# Designing a minibinder against a Streptomyces N-acetyltransferase

The target was an N-acetyltransferase from Streptomyces nitrosporeus.

Target sequence: MPDTGAGGPAVRHRPGCPSHHPMNVLRYLTSNDAPAIRHVYSGAASTFLGRSAMTTQEAGDYVMRVREWATADPVEQYVLGVDIAGDLVGVVKLGHRPNGHGRVSYALREDCWGQGHATRAVRELVAFAFATRRP

Starting minibinder: MEGLKVEIARVKGQHFLIISYRYDEEVEKLVLEYVDAFARYADKNKLPFDIILYPYSNPEDEDEKADEDLREFLREAEE

Predicted structure:
């Protein structure tokens, strides 16, 4: 059941990247995030990560797979959205391996680079990693 | 500091901050400080980066096992 056409955006859209700098920026993805994910993985950001620009179908599949990973027991990979004032501007990923190490990576929308958002997101994810892995 | 090793590696233009540690509360604080400083530098300079967090469980074997695991990981990252 579509719920997007009648209301339009209630929040004023800003050109470019949000400038608000909250301390906590991570959240789980929802199925409604696929267009934002496509935006993150298009243009220079996809070139930077060495991948083709993401299609609409690939963005939907990405979100579905990430949500499936979050239901695993134990969870082996976390992919969380970087949400700045209601805009999903990127993702961070924490992958655990059986040999005991974790890899933290991220992708941000090109217009959001250099504003400290990656720093806040990565710091929050690393703190999350310690909280979930403490003896 | 004992039980904390910080390395930087670059593979195919991707920067890796590699932090190997034996966990305690003081080491956790230092790890977060290194992450924060590196992420600020990388973000300001628009450099791609990943972070590898590698907790040791046995200090007597940590260098050999960590080296083997790190080489495997870096090899995979080249894909």
């Amino acid at each position: 059941m579509p719920d997007t056409g009648a209301g339009g955006p209630a929040v004023r859209h800003r050109p470019g990247c949000p400038s608000h700098h909250p301390m906590n920026v991570l959240r789980y993805l929802t199925s409604n995030d696929a267009p934002a994910i496509r935006h993150v993985y298009s243009g220079a950001a996809s070139t930077f990560l060495g991948r083709s620009a993401m299609t609409t179908q690939e963005a939907g599949d990405y979100v579905m797979r990430v949500r499936e990973w979050a239901t695993a027991d134990p969870v082996e990979q976390y992919v969380l959205g970087v949400d700045i004032a209601g805009d999903l501007v990127g993702v961070v990923k924490l992958g655990h391996r059986p040999n005991g190490h974790g890899r933290v990576s991220y992708a941000l929308r090109e217009d959001c680079w250099g504003q400290g958002h990656a720093t806040r997101a990565v710091r929050e994810l690393v703190a999350f990693a310690f909280a979930t892995r403490r003896p | 500091m004992e039980g904390l090793k910080v390395e930087i590696a670059r593979v195919k233009g991707q920067h890796f901050l590699i932090i190997s540690y034996r966990y305690d509360e003081e080491v956790e604080k230092l790890v977060l400080e290194y992450v924060d400083a590196f992420a600020r530098y990388a973000d300001k300079n628009k450099l791609p980066f990943d972070i590898i967090l590698y907790p040791y469980s046995n200090p007597e074997d940590e260098d050999e096992k960590a080296d083997e695991d790190l080489r495997e990981f870096l090899r995979e990252a080249e894909e």

All the structures and binding outcomes here came from computation, and none from measurement.

## The binder's strand 3 and helices

Trial 1, L53Q+D69M, ranked far worse than its parent, the starting design. On the binder's strand 3, L53 had made a backbone hydrogen bond with target G102 and rested against target V126, while D69 on helix 2 had touched target N99. The variant could not be placed reliably, perhaps because polar glutamine suited a valine neighbour poorly.

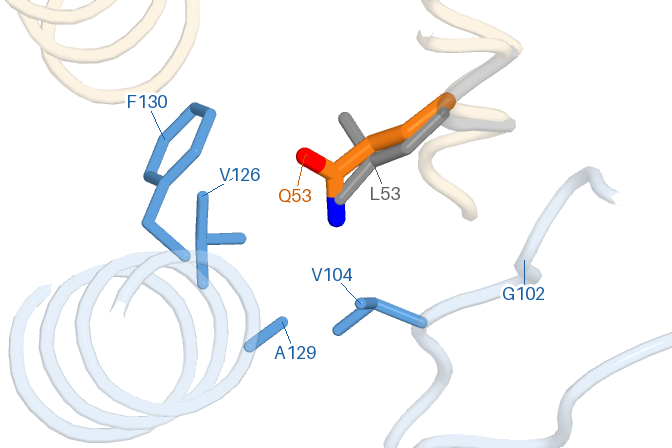
L53Q near target G102, V104 and V126, with the old side chain gray, the new one orange and target residues blue. The close-ups each come from a single predicted structure, whose polar contacts are dashed; the text goes by what most predictions agree on, which may be fewer bonds.

In trial 2, R40K+F73Y reduced predicted binding. Binder K40 still touched target T119 and avoided arginine's close approach to the like-charged target R123, but the backbone hydrogen bond to T119 disappeared. Binder Y73 met target R103 as phenylalanine had, so the missing bond seemed the likelier cost.

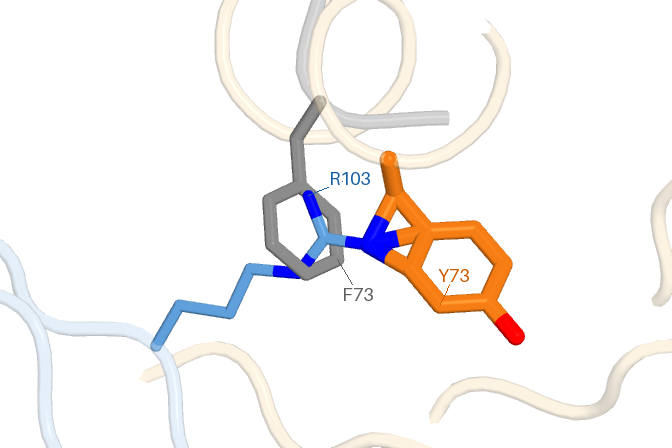
F73Y beside target R103, with the old binder laid onto the new pose.

Trial 3 combined Y23E+V35W, and predicted binding fell sharply. Binder Y23 had lain against target F130 and R134, hydrogen bonding to the latter, and binder V35 had touched target V126. No dependable pose emerged. Losing the aromatic ring could have hurt, as could crowding helix 1 with tryptophan.

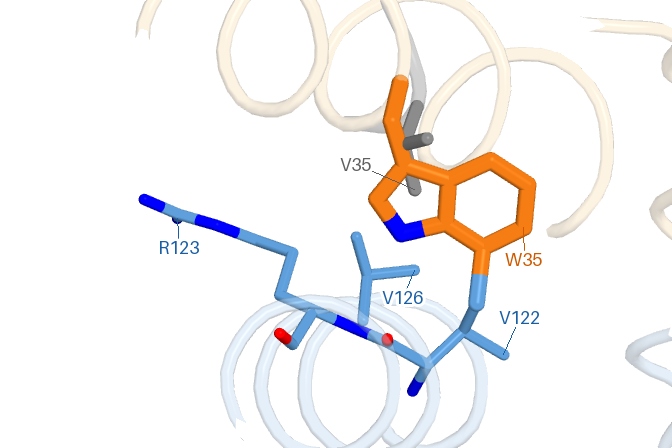
V35W among target V122, R123 and V126.

With D43S+P48W in trial 4, predicted binding was essentially unchanged. Binder D43 had hydrogen bonded to the target backbone at G114, Q115 and G116, whereas serine only grazed G116 and T119. Meanwhile, binder W48 kept proline's contact with target F48 and added Y106, A107 and W113. Gain and loss may have cancelled, and neither change was kept.

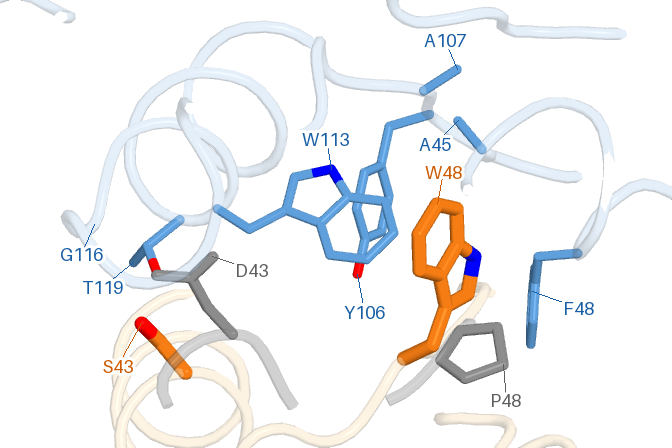
D43S+P48W with target residues including F48, Y106, W113 and G116.

Trial 5, L53M+D69E, ranked far below the parent. The old contacts with target G102, V126 and N99 gave way to an uncertain placement. Methionine is nonpolar like leucine, so shape may have mattered at binder position 53, although D69E could also have been responsible.

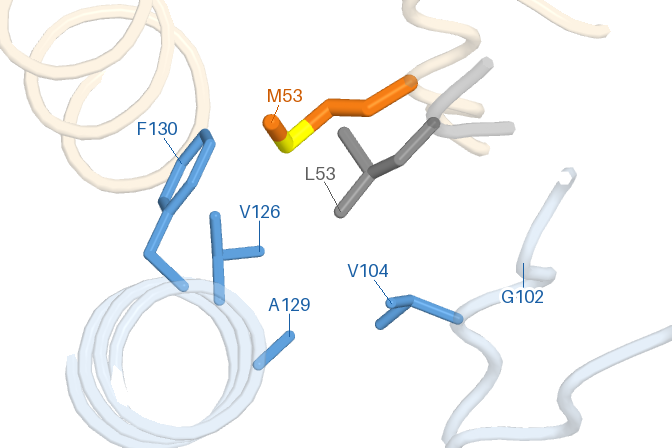
L53M near target G102, V104 and V126, with the variant laid onto the parent's pose.

A39R+E76R, in trial 6, greatly reduced predicted binding. The binder's small A39 had sat against target T119, and its E76 had formed a salt bridge with target R97. Arginine plausibly crowded the first site and brought repulsion to the second, but there was no trustworthy pose to confirm either.

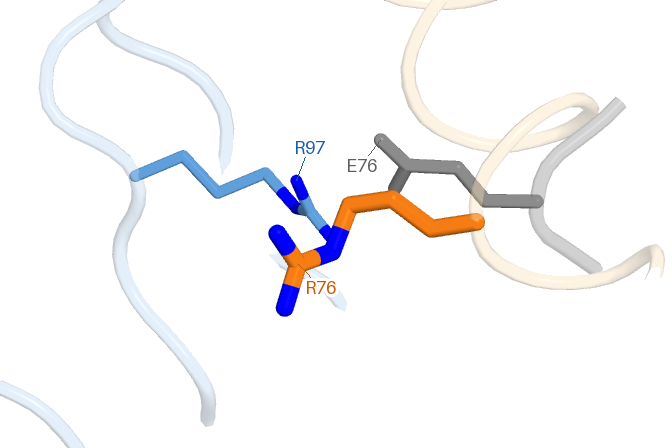
E76R beside target R97, with the variant laid onto the parent's pose.

## Along the paired strands

Trial 7 made three adjacent changes, I52M+L53V+Y54F, and ranked far worse. In the parent, I52 had touched target H101 and R103, and Y54 had touched H101, flanking L53 and its backbone bond. The variant found no convincing position. Valine may have been too short to reach target V126, though the three effects could not be separated.

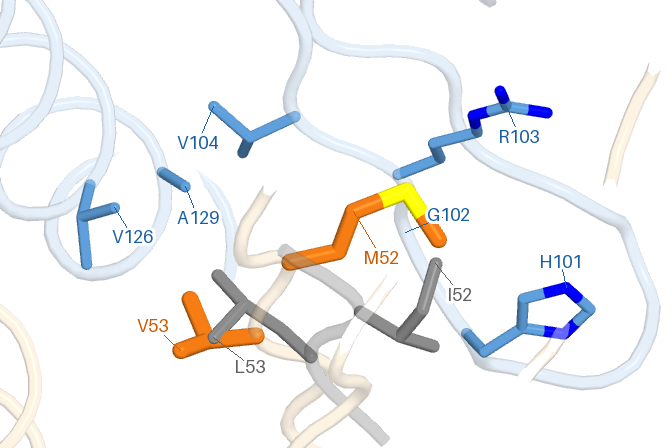
I52M+L53V near target H101, R103 and V126, with the variant laid onto the parent's pose.

Predicted binding was reduced by K46N+D50M+P55H in trial 8. Binder K46 had touched target W113, binder P55 had met target G100, and binder D50 had formed a salt bridge with target R103. The new arrangement was uncertain, but uncharged methionine could not have preserved that bridge, a plausible source of the loss.

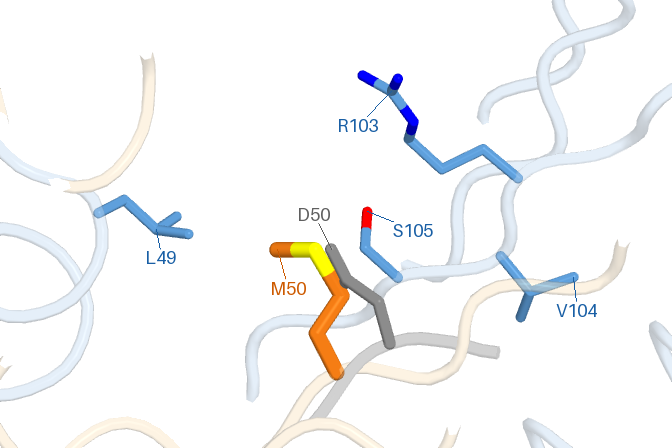
D50M with target L49, R103, V104 and S105.

Trial 9, I51L+L53Q+E76D, ranked much worse. Binder I51 and L53 had paired through their backbones with target V104 and G102, and the variant had no reliable pose. Glutamine again put a polar group at a nonpolar site, and the shorter aspartate may have struggled to reach target R97.

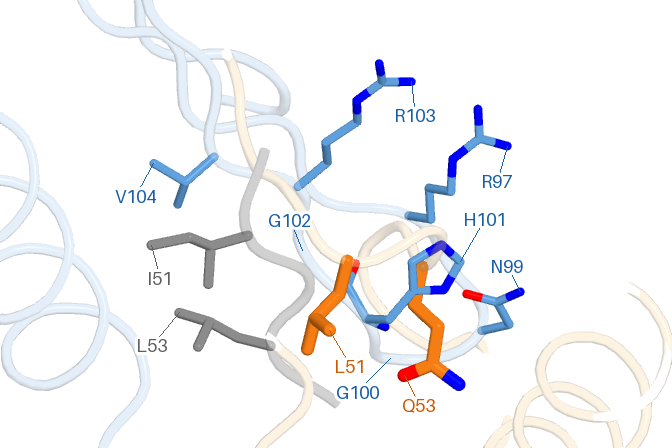
I51L+L53Q near target G102, R103 and V104, with the variant laid onto the parent's pose.

## Helix 1 and the target helix

In trial 10, E28Y+D69G+F73L ranked worse. Binder Y28 still touched target F130 but lacked glutamate's salt bridge to target R134, and binder positions 69 and 73 lost steady contact. Elsewhere, the bridge from binder D36 to target R123 vanished, as did the contact of binder L32 with target A127. Both binder helices appeared to have loosened.

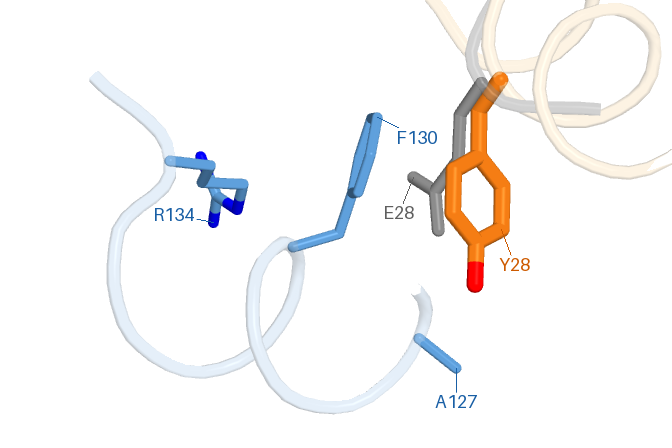
E28Y beside target A127, F130 and R134.

Trial 11 brought D43E+L53F, and predicted binding improved. Where binder D43 had bonded to the target loop, the longer E43 reached the backbone of G116, H117, A118 and T119, as well as the T119 side chain. The first turn of a helix exposes backbone NH groups, which suit a carboxylate well.

Binder F53 kept leucine's bond to target G102 and its contact with V126, and also reached V104, probably filling that nonpolar patch more fully. Binder K46 lost touch with target W113. Neither change could take sole credit, and both passed into the new parent.

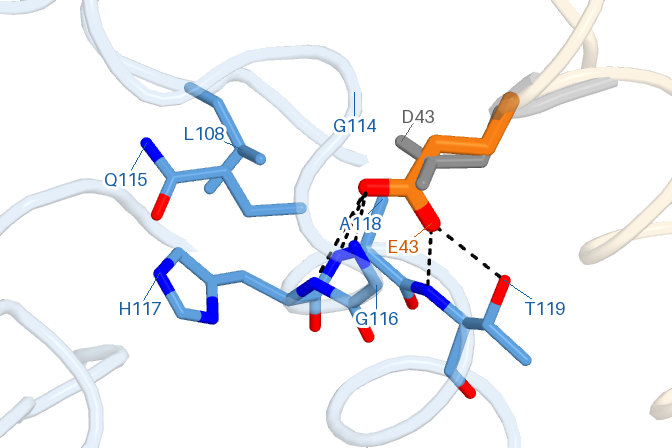
D43E with target L108 and the stretch from G114 to T119.

Trial 12, E43R+F53L, ranked far worse than that parent. The network of bonds around binder E43 and the contacts of F53 were replaced by an unresolved pose. Leucine had been tolerated in the starting design, which cast suspicion on arginine, a positive charge facing the positive end of the target helix.

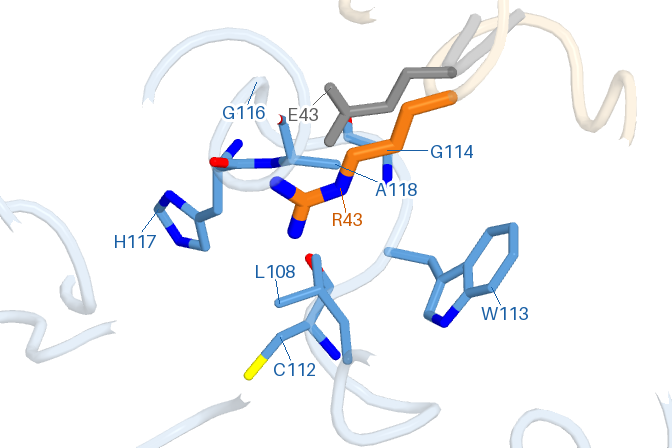
E43R near target G116, H117 and A118, with the variant laid onto the parent's pose.

V31I+K46N ranked better in trial 13, and both changes were carried forward. Binder I31 met target F130 as valine had, perhaps more snugly with its extra carbon. Binder N46 brushed target W113, where lysine had no lasting contact, while binder F73 lost a contact with target R97. These small shifts did not clearly explain the gain.

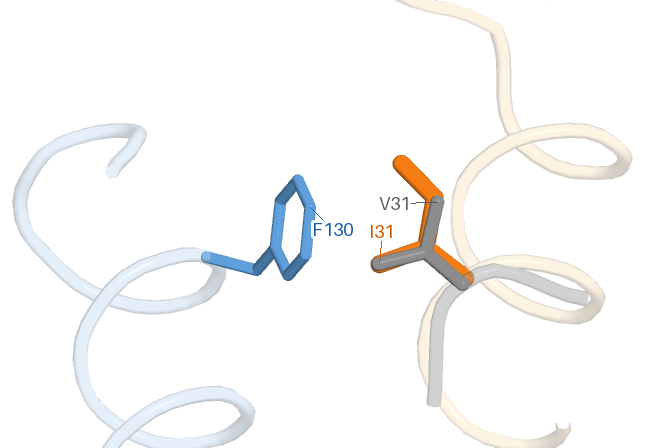
V31I beside target F130.

## Strand 3 and the nonpolar patch

In trial 14, I51F+Y54H strongly reduced predicted binding. Binder F51 kept the backbone bond to target V104 and newly reached target V122, and binder H54 still touched target H101. However, binder F49 lost both target Y106 and V122, and the bonds of binder E43 slid from target A118 toward G114 and Q115. The new ring may have won its contact by displacing a useful neighbour.

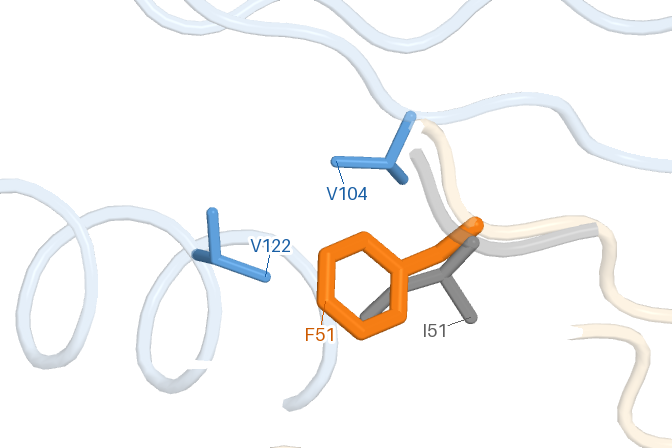
I51F with target V104 and V122.

Trial 15, E2K+K5R+P55N, improved predicted binding and became the parent. Binder positions 2 and 5 had no persistent target contact before or after. Binder P55 had skimmed target G100, H101 and P135, whereas N55 skimmed R134 and P135, and binder F53 now also settled against target G102. Removing proline may have relaxed the end of the strand, but the contacts left the cause open.

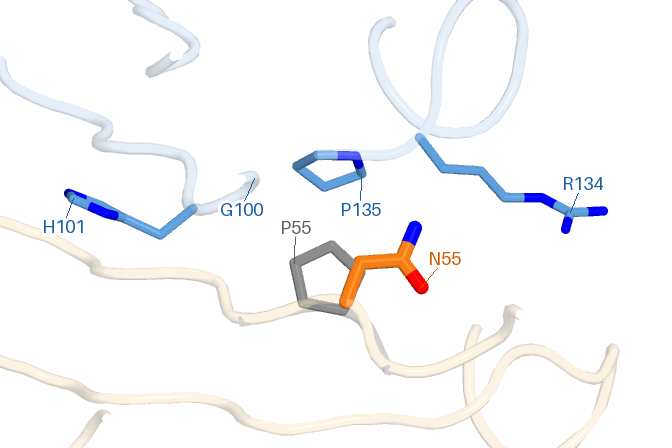
P55N near target G100, H101, R134 and P135.

With I31L+F53L, trial 16 ranked far worse. Binder L31 still met target F130. Binder L53 held only the backbone bond to target G102, losing the ring's contacts with G102, V104, V126 and P135. A new contact between binder I51 and target V122 evidently did not compensate. The missing ring seemed the likelier cause, although F53L was never tested alone.

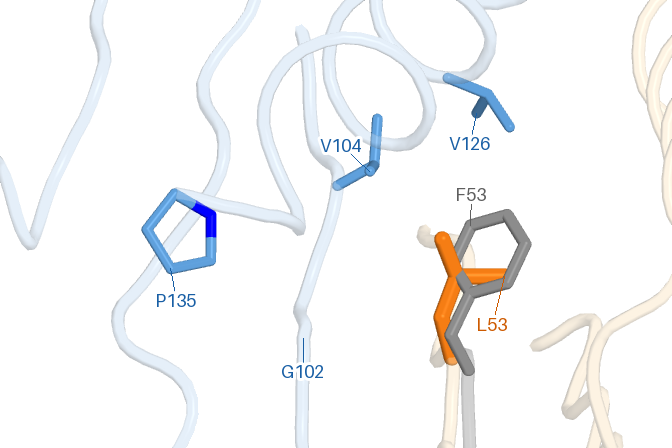
F53L among target G102, V104, V126 and P135.

## The whole interface

The best design came from trial 15 and carried E2K+K5R+V31I+D43E+K46N+L53F+P55N. It ranked far better than the start, with a confidently predicted interface.

Final sequence: MKGLRVEIARVKGQHFLIISYRYDEEVEKLILEYVDAFARYAEKNNLPFDIIFYNYSNPEDEDEKADEDLREFLREAEE

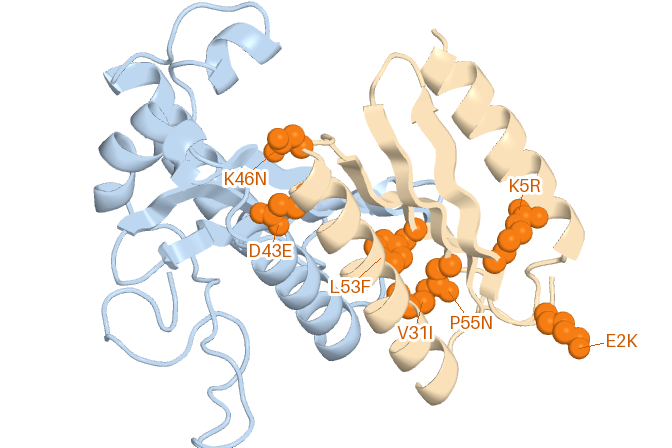
The final complex, with the target pale blue, the binder pale orange and side chains that differ from the start as orange spheres.

The predictions favored a binder strand paired with target G102 and V104, carrying phenylalanine at position 53, isoleucine at 51 to leave room for F49, and an acid at 50 facing target R103. On the binder's helix 1, they favored glutamate at 43 to cap the target helix, a small residue at 39 and arginine at 40 beside target T119, and an acid at 36 opposite target R123. Binder Y21, Y23, I31 and L32 supplied aromatic and aliphatic cover for the target surface from V126 to F130.

Because the changes came in groups, the warnings remained inferences. The predictions disfavored polar or smaller side chains at binder position 53, bulky rings at 35 and 51, arginine at 39 and 43, and removing the acids that faced the target's arginines.